The target is the Activator of Hsp90 ATPase homologue 1/2-like C-terminal domain-containing protein from Burkholderiaceae.

Target sequence: MTLQTVRVSKVLPASRDEVFDAWLDPDGMCEWMLPGTVKQCDVMLEPRVGGRFHIFMKSAGADYVHTGEYLVMDRPSKLAFTWLSSRMDQQRTLVTIELFERGEQQCELVLTHERVPADHSARGLGVGWNQMLEKLREHFTRSHNDASARDDIATGNARK

Starting minibinder sequence: MSEKLREVAKEVLSELMGGDEEAAESYVDYFSNNEEDLEDFLKMAKGKSPRLREKVEKFFEEQ

Predicted complex (target, then binder):
């Protein structure tokens, strides 16, 4: 079995604290951890090193289970956990989230997923992570749009 | 492996899934070769409501 590393990244309009905490908020995660045709998600987690999580995803044609253990919780910059999925025959994989400050209300999230079976890696897993991260970006963008609209009004007035 | 563990897990999952017994059975089947993960799930699920806590604690007391 050949193992690969999948890496995705995205700039998010939120602080590192906000993004880090979004990965440990079960109710919030059910709004953005919805890749592809997944329509419902249930999350239970113990947010501490050595704690475990269970993510249940329901789609039209299938149900998926993801479980793991938190290995690193360096708030707000780094989160790492094992990732076992029903789709990967319970192969133990490793996810590392690193958050880099890019401004007062911006950070870059880099997700590195290691030990992924090669036949699952590039087309399915990376796409799924990108879809979830885009939904997370959209969530923060909505909150940021109210602030951006106020900034645009103030800027327009100052231009006169 | 344990029929009693499977029965309790299915009851808990069905309740969490709004009575969707097919989804609950599918979830239990994913854990069929990993009883440790299923027991860990039950321990976490008892925090979801007092009723689930009673079901899970009763199971572990009877073991």
């Amino acid at each position: 079995m050949t193992l690969q590393t999948v890496r995705v990244s995205k700039v998010l309009p939120a602080s590192r604290d906000e993004v880090f905490d979004a990965w440990l908020d079960p109710d919030g995660m059910c709004e953005w951890m919805l890749p592809g045709t997944v329509k419902q998600c249930d999350v239970m987690l113990e947010p501490r090193v050595g704690g475990r999580f269970h993510i249940f995803m329901k789609s039209a044609g299938a149900d998926y289970v993801h479980t793991g253990e938190y290995l690193v919780m360096d708030r707000p910059s780094k989160l790492a956990f094992t990732w076992l999925s029903s789709r990967m025959d319970q192969q133990r994989t490793l996810v590392t989230i690193e958050l880099f400050e890019r401004g007062e209300q911006q950070c870059e999230l880099v997700l590195t997923h290691e030990r992924v079976p090669a036949d699952h890696s590039a087309r399915g897993l990376g796409v799924g992570w990108n879809q979830m991260l885009e939904k997370l970006r959209e969530h923060f963008t909505r909150s940021h749009n109210d602030a951006s609209a106020r900034d645009d009004i103030a800027t327009g007035n100052a231009r006169k | 492996m344990s029929e009693k563990l499977r029965e309790v897990a299915k009851e808990v999952l069905s309740e969490l899934m709004g009575g969707d017994e097919e989804a609950a059975e599918s979830y239990v089947d994913y854990f069929s070769n990993n009883e440790e993960d299923l027991e860990d799930f039950l321990k976490m699920a008892k925090g979801k409501s007092p009723r689930l806590r009673e079901k899970v604690e009763k199971f572990f007391e009877e073991q």

All structures and changes in binding described here are predicted by computation, and none is measured in a laboratory.

## Trial 1: Position 44

With lysine in place of Met44 in the binder's third helix, predicted affinity decreases. Neither this variant nor the starting design can be placed reliably on the target, so no contacts explain the difference. The starting design remains the reference, the best design so far, on which each trial is built and against which it is judged.

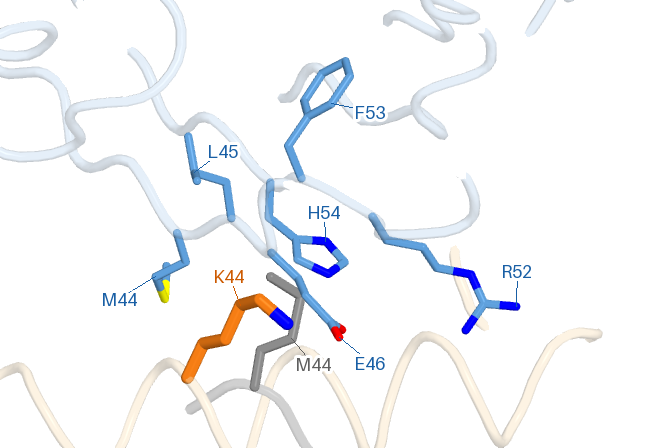
Lysine (orange) in place of binder Met44 (gray), with target residues in blue, including Met44, Glu46, Arg52 and His54. In every panel, a dashed line is a polar contact in that particular model; a bond that most other predictions lack is treated as absent in the text.

## Trial 2: Positions 20 and 23

The binder takes tyrosine in place of Asp20, in a loop, and aspartate in place of Ala23, in the second helix. Predicted affinity falls. The binding geometry is still uncertain, which leaves the cause open, and neither edit is kept.

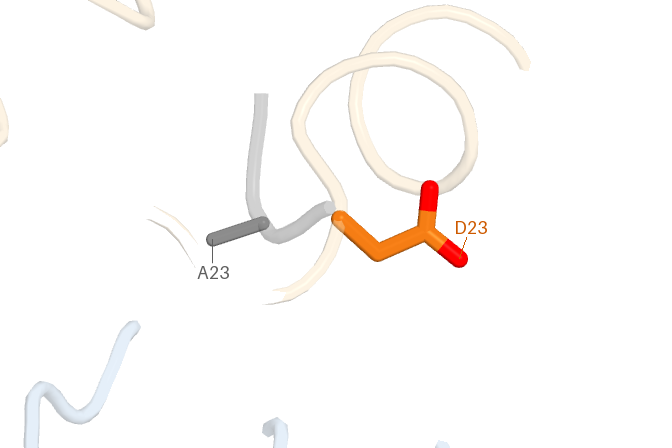
Aspartate in place of binder Ala23, with the old binder overlaid on the new pose and no target residue near enough to draw.

## Trial 3: Position 27

Methionine goes in place of Tyr27 in the binder's second helix, and predicted affinity rises sharply. The binder now has a well-defined position on the target's strands, with Met27 lying against target Phe56, Asp63 and Val65. A flexible, nonpolar chain probably fits beside Phe56 and Val65 more easily than a broad, rigid ring does. This design becomes the reference.

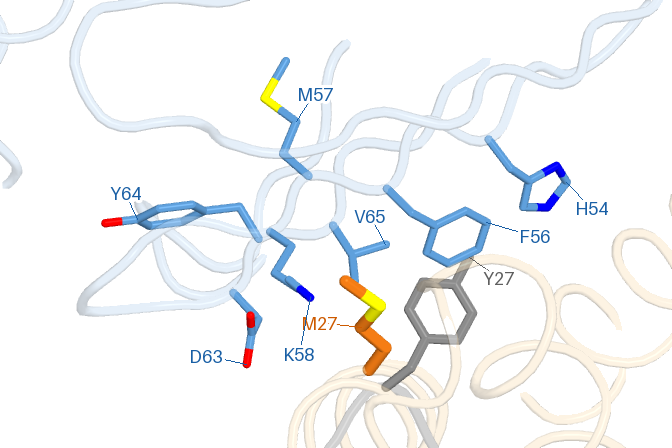
Methionine in place of binder Tyr27, near target Phe56, Asp63 and Val65.

## Trial 4: Positions 18 and 48

Asparagine in place of both Gly18 and Lys48 of the binder brings a large decrease in predicted affinity. In the reference, loop residue Gly18 only grazes target Gln40, whereas Lys48, in the third helix, forms a salt bridge with target Asp42 and rests on target Met44. The variant has no dependable placement. Losing the charge pair could be responsible, as could losing glycine's backbone freedom in the loop.

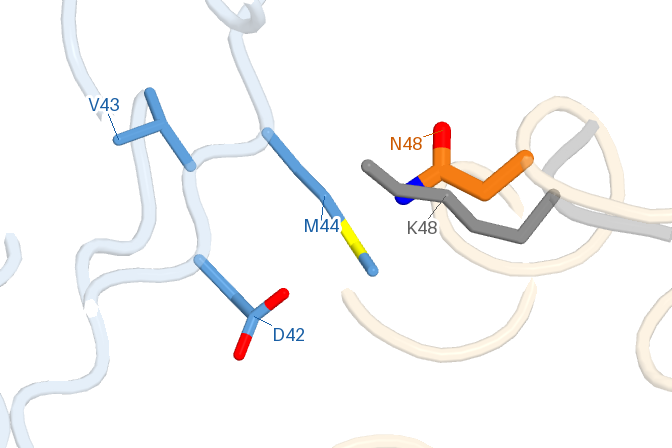
Asparagine in place of binder Lys48, with target Asp42, Val43 and Met44.

## Trial 5: Positions 17 and 26

With glutamate in place of Met17 in the binder's first helix and alanine in place of Ser26 in the second, predicted affinity falls steeply. Met17 lies against target Phe56 in the reference, while Ser26 makes only marginal contact with target Asp63. The binding mode becomes uncertain. A carboxylate is costly to bury beside a nonpolar ring, which makes Glu17 the likelier cause, although neither edit is tested alone.

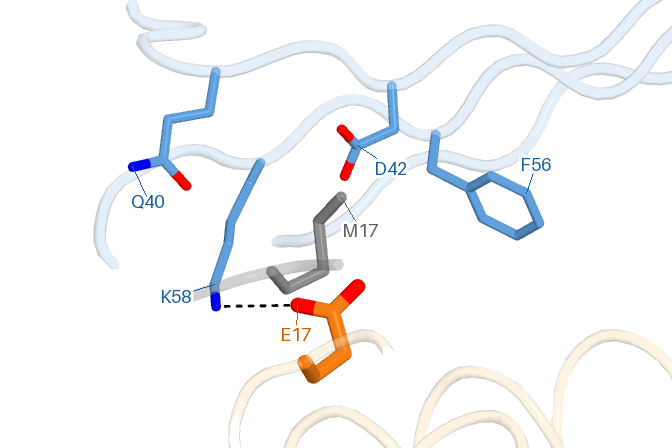
Glutamate in place of binder Met17, with target Gln40, Asp42, Phe56 and Lys58.

## Trial 6: Position 31

The edit is tryptophan in place of Phe31 in the binder's second helix, and predicted affinity decreases. Phenylalanine spans target His54, Phe56, Val65 and Thr67. Tryptophan retains Phe56 and Val65 but loses His54 and Thr67. The larger ring thus reaches less of the patch, suggesting that shape matters more here than added hydrophobic area.

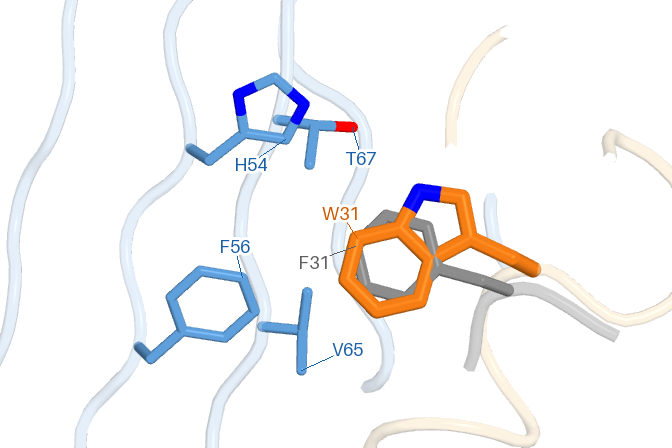
Tryptophan in place of binder Phe31, with target His54, Phe56, Val65 and Thr67.

## Trial 7: Position 37

When lysine stands in place of Asp37 in the binder's third helix, predicted affinity decreases greatly. Asp37 forms a salt bridge with target Arg52 and a hydrogen bond with target His54, and with lysine there the binder no longer docks convincingly. The charge reversal probably turns attraction to Arg52 into repulsion, besides removing a hydrogen-bond acceptor.

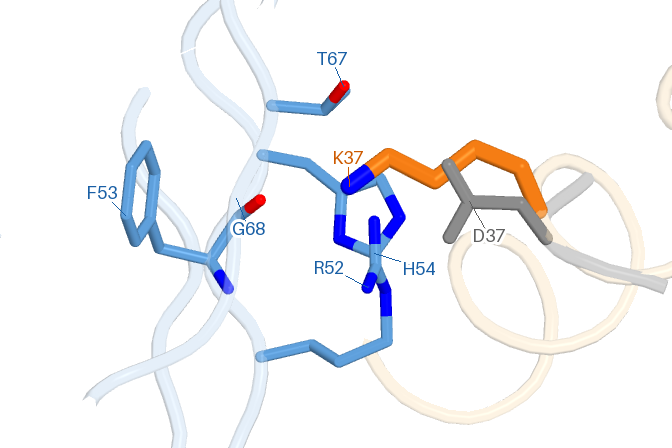
Lysine in place of binder Asp37, overlaid on the reference pose near target Arg52 and His54.

## Trial 8: Positions 40 and 41

The binder's third helix receives arginine in place of Asp40 and tyrosine in place of Phe41. Predicted affinity falls sharply, and the binder sits differently on the target. Whereas Asp40 just brushes target Arg52, Arg40 pairs with target Asp27. Phe41 covers target Met44, His54 and Phe56, but Tyr41 keeps only the methionine contact. The new salt bridge apparently fails to make up for the original packing, though either edit could drive the shift.

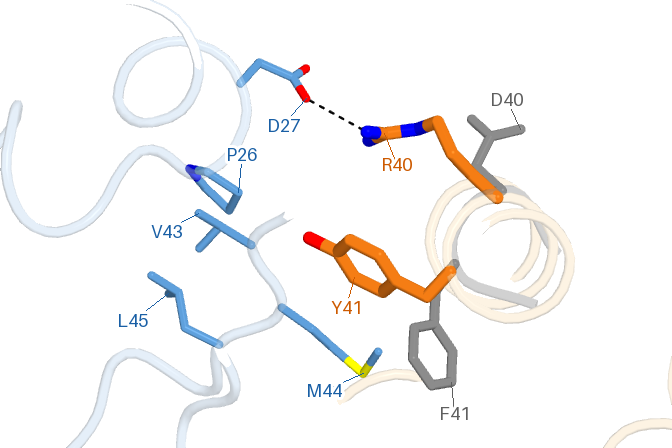
Arginine and tyrosine in place of binder Asp40 and Phe41, with the old binder overlaid on the new pose near target Asp27 and Met44.

## Trial 9: Positions 16 and 40

With isoleucine in place of Leu16 in the binder's first helix and asparagine in place of Asp40, predicted affinity increases. Ile16 keeps leucine's contact with target Asp42 but gives up target Met44. Asn40 settles against target Arg52 and His54, where aspartate hardly reaches Arg52, and binder Asp37 now packs against that arginine too. A neutral amide may be easier to bury here than a second carboxylate, but its share of the gain is not isolated. Both edits enter the reference.

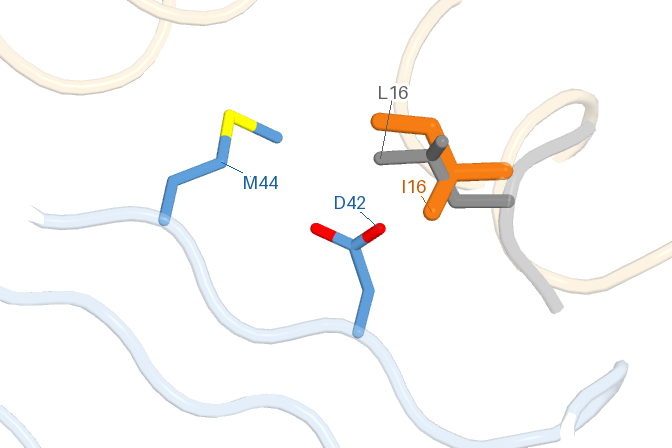
Isoleucine in place of binder Leu16, with target Asp42 and Met44.

## Trial 10: Positions 27 and 30

Phenylalanine goes in place of both Met27 and Tyr30 in the binder's second helix, and predicted affinity falls by a wide margin. In the reference, Tyr30 lies against target Val65, Thr67, Ser85, Ser86 and Gln90. It hydrogen-bonds to target Thr67 and the backbone of Leu84, while its own backbone bonds to Gln90.

The variant has no settled binding mode. Phenylalanine lacks the hydroxyl needed for side-chain hydrogen bonds at position 30, and it returns a rigid ring to position 27, beside target Phe56 and Val65. Either change could account for the loss.

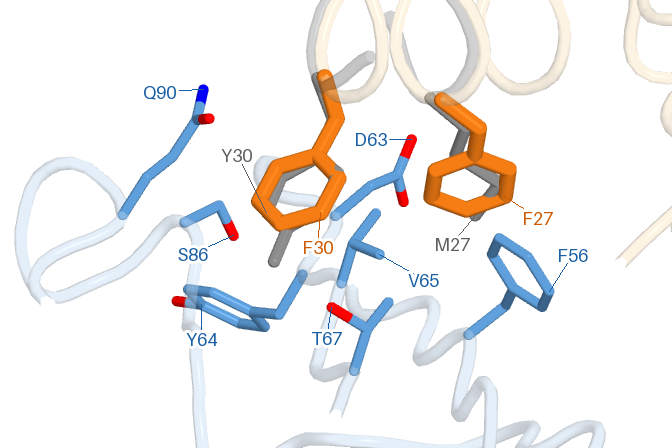
Phenylalanine in place of binder Met27 and Tyr30, with target Phe56, Val65, Thr67, Ser86 and Gln90.

## Trial 11: Positions 27 and 44

Tyrosine in place of binder Met27, together with aspartate in place of binder Met44, gives a large fall in predicted affinity. The binder's position again becomes unclear. The first edit undoes the favorable change of trial 3. The second removes a long nonpolar chain from target Met44, Leu45, Glu46 and His54 and would set a negative charge near Glu46. Both plausibly contribute.

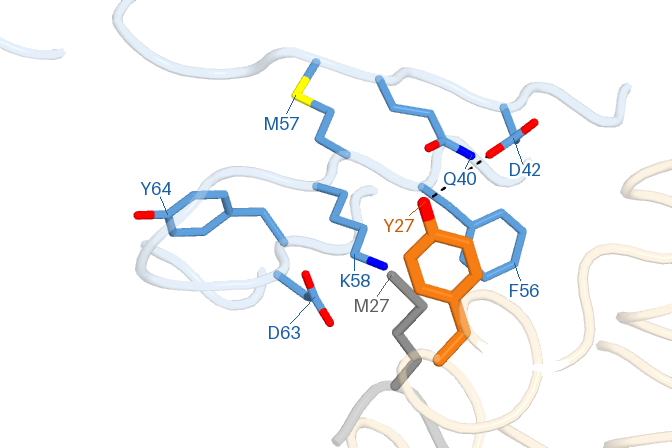
Tyrosine in place of binder Met27, with target Phe56, Lys58 and Asp63.

## Trial 12: Positions 41 and 44

The binder has tryptophan in place of Phe41 and threonine in place of Met44, and predicted affinity decreases steeply. The original residues, about a helical turn apart, both contact target Met44 and His54. No reliable complex emerges for the variant. Tryptophan may crowd this shared surface, while the short, branched threonine may leave it uncovered and is less suited to a helix.

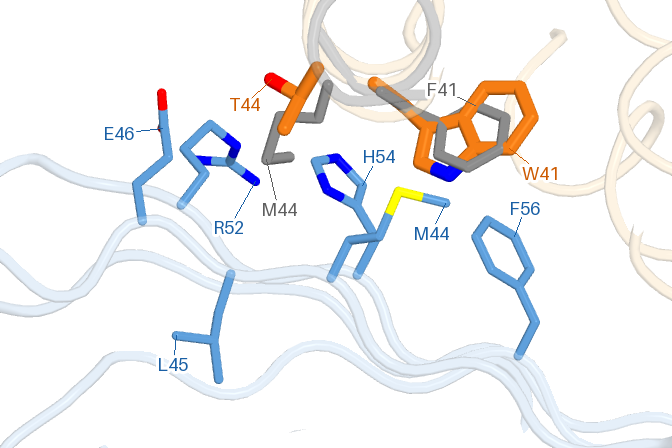
Tryptophan and threonine in place of binder Phe41 and Met44, overlaid on the reference pose near target Met44, His54 and Phe56.

## Trial 13: Positions 13 and 48

With aspartate in place of Leu13 in the binder's first helix and glutamate in place of Lys48, predicted affinity falls heavily. Leu13 ordinarily rests on target Phe56, and Lys48 pairs with target Asp42. The variant cannot be placed with confidence. Each edit offers a possible reason, since one brings charge into a nonpolar contact and the other sets an acid against an acid.

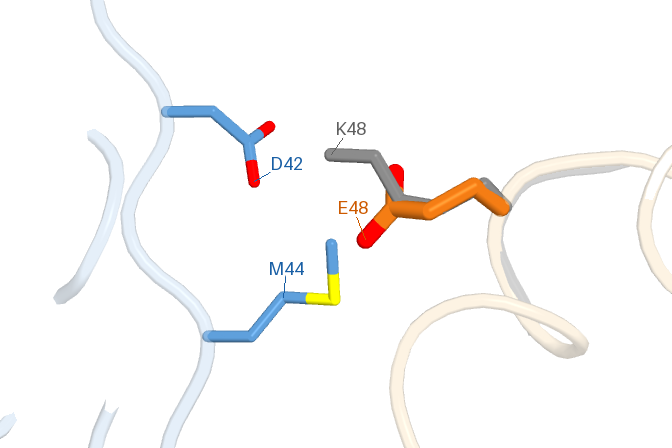
Glutamate in place of binder Lys48, overlaid on the reference pose near target Asp42 and Met44.

## Trial 14: Positions 16 and 40

Arginine in place of both Ile16 and Asn40 of the binder leaves predicted affinity essentially unchanged. Arg16 adds a salt bridge to the existing contact with target Asp42 and reaches target Met44. Arg40 stays against target Arg52, pairs with Glu46 and hydrogen-bonds to the backbone of Gly50, but it leaves His54 and approaches the like charge of target Arg48.

Elsewhere, binder Met17 trades target Gln40 for Asp42, and binder Met44 loses target Leu45 and His54. Gains and losses appear to cancel, and the reference keeps Ile16 and Asn40.

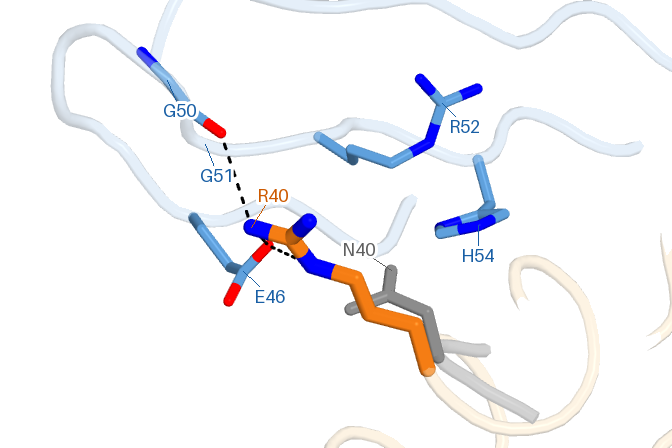
Arginine in place of binder Asn40, with target Glu46, Gly50, Arg52 and His54.

## Trial 15: Positions 17 and 31

The binder takes phenylalanine in place of Met17 and tyrosine in place of Phe31. Predicted affinity rises. Phe17 preserves methionine's contacts with target Gln40 and Phe56, drops Cys41, and adds Asp42 and Lys58. Tyr31 retains the ring's packing with target His54, Phe56, Val65 and Thr67 and adds a hydrogen bond to His54. That histidine also gains a hydrogen bond with binder Asn40 while losing its hydrogen bonding to binder Asp37.

Broader packing and the rearranged polar network may both help, but their effects cannot be separated. Both edits are carried into the reference.

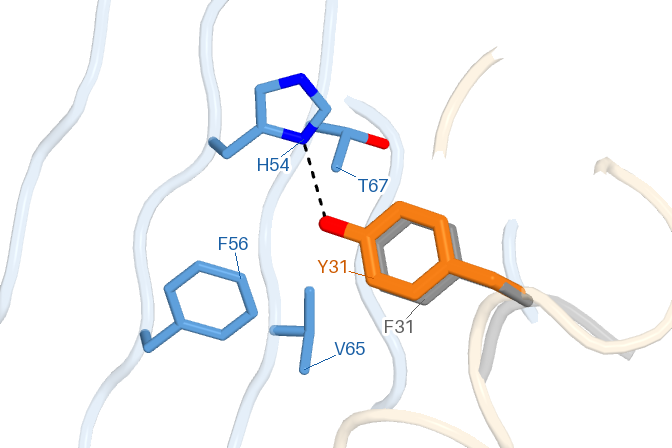
Tyrosine in place of binder Phe31, with target His54, Phe56, Val65 and Thr67.

## Trial 16: Positions 23 and 48

With leucine in place of binder Ala23 and aspartate in place of binder Lys48, predicted affinity decreases sharply. Ala23 scarcely meets target Asp63, whereas Lys48 engages target Asp42 and Met44. The variant lacks a trustworthy placement, as do those of trials 4 and 13, which also replace Lys48. The pattern points to the importance of its salt bridge, although a second edit accompanies each replacement.

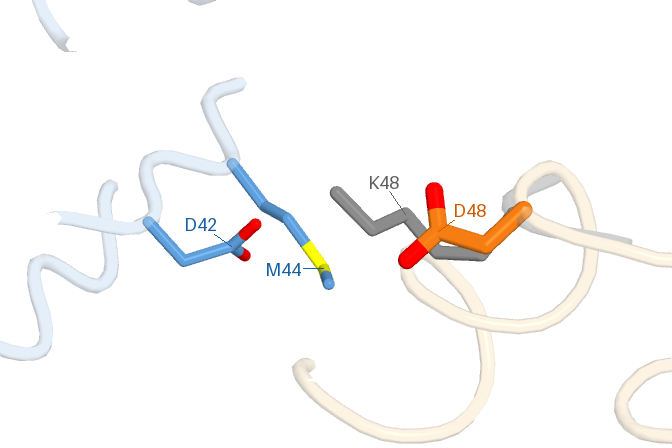
Aspartate in place of binder Lys48, overlaid on the reference pose near target Asp42 and Met44.

## Trial 17: Positions 27 and 37

The binder edits are tyrosine in place of Met27 and histidine in place of Asp37, and predicted affinity falls far below that of the reference. Met27 otherwise fits against target Phe56, Asp63 and Val65, and Asp37 pairs with target Arg52. The variant finds no clear docking position. The tyrosine is already disfavored by trial 3, and histidine cannot supply aspartate's negative charge, so both edits probably cost something.

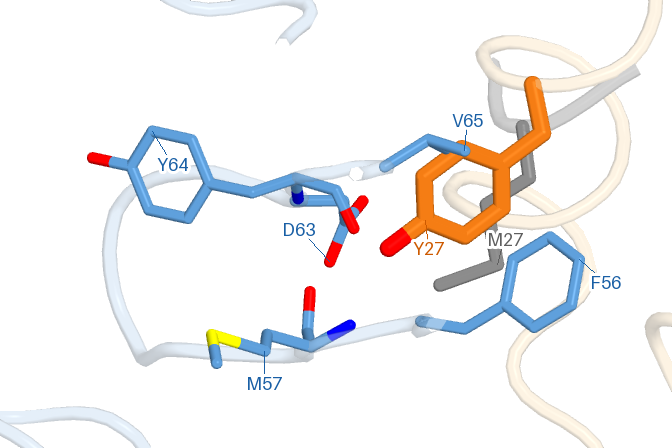
Tyrosine in place of binder Met27, overlaid on the reference pose near target Phe56, Asp63 and Val65.

## Trial 18: Positions 17 and 20

Tryptophan goes in place of binder Phe17 and serine in place of binder Asp20, and predicted affinity decreases. Trp17 keeps phenylalanine's partners, adds target Cys41 and Met57, and hydrogen-bonds to target Asp63. Binder Asn40 also gains a hydrogen bond to target Glu46.

However, Asp20's salt bridge with target Lys58 disappears, and serine makes no lasting contact. Binder Ile16 loses target Asp42, and binder Tyr31 loses target Phe56. The missing charge pair, or displacement of neighbors by the larger ring, may outweigh the additions.

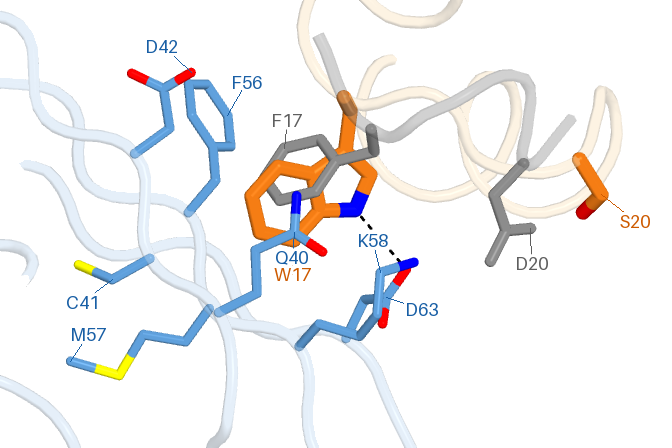
Tryptophan and serine in place of binder Phe17 and Asp20, with target Gln40, Phe56, Lys58 and Asp63.

## Trial 19: Positions 17 and 23

With leucine in place of binder Phe17 and arginine in place of binder Ala23, predicted affinity falls greatly. Leu17 holds none of the ring's contacts with target Gln40, Asp42, Phe56 and Lys58. Arg23 reaches further than alanine, lying along target Lys58 and forming a salt bridge with Asp63.

Binder Glu36 gains a salt bridge and a backbone hydrogen bond with target Arg52, and binder Asn40 bonds to target Glu46. Meanwhile, binder Asp37 stops packing against Arg52, and binder Lys48 loses its bridge to target Asp42. The new polar contacts seem a poor exchange for these losses, and neither edit is kept.

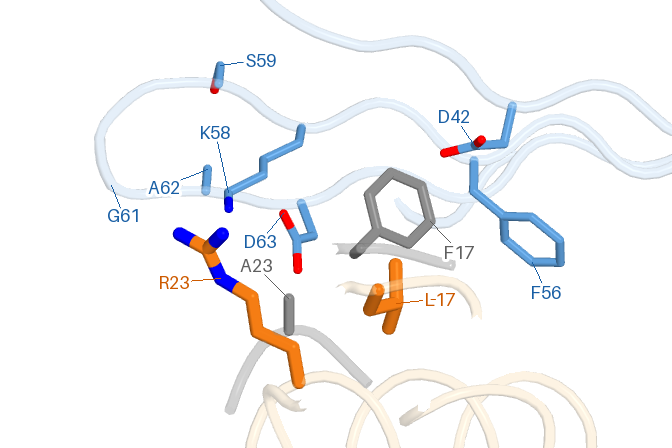
Leucine and arginine in place of binder Phe17 and Ala23, with target Asp42, Phe56, Lys58 and Asp63.

## The resulting design

The best design is the reference established in trial 15. It differs from the start in carrying Ile16, Phe17, Met27, Tyr31 and Asn40, and it has a confidently modelled interface and far higher predicted affinity.

Its sequence: MSEKLREVAKEVLSEIFGGDEEAAESMVDYYSNNEEDLENFLKMAKGKSPRLREKVEKFFEEQ

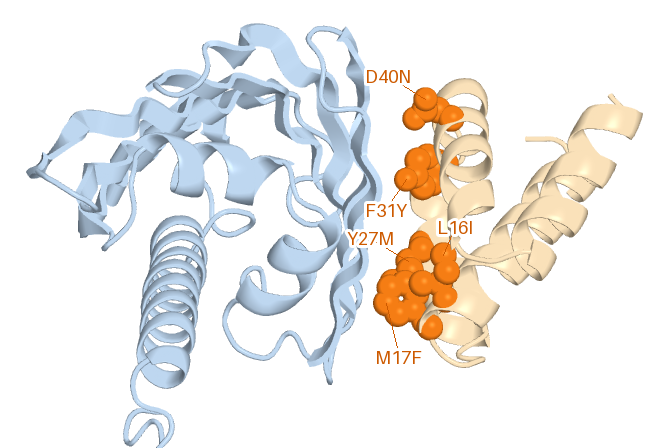
The whole final complex, with the target pale blue, the binder pale orange and the side chains that differ from the start as orange spheres.

## What the target wants from a binder

The predictions favor a closely fitted nonpolar cover over target Phe56, supplied by binder Leu13, Phe17, Met27, Tyr31 and Phe41. The clearest preference is for flexible methionine over tyrosine at position 27. Six-membered aromatic rings suit positions 17 and 31, and Tyr30 combines packing with hydrogen bonds near target Thr67 and Leu84. Binder Phe41, Met44 and Ala45 extend the cover over target Met44.

Around this core, the favored design pairs binder Asp37 with target Arg52, binder Lys48 with target Asp42, and binder Asp20 with target Lys58, though only Asp37 is tested alone. Binder Tyr31 and Asn40 provide hydrogen bonds to target His54. Positions 16 and 40 appear more tolerant, accepting a pair of arginines with little predicted change.

The predictions argue against a positive charge at binder position 37, tyrosine at 27 and tryptophan at 31. Less directly, paired edits caution against acids at 13, 17, 44 or 48, larger rings at 41, leucine or tryptophan at 17, and removal of the Tyr30 hydroxyl. Extra salt bridges bring no predicted gain in these trials when established packing is lost along with their formation.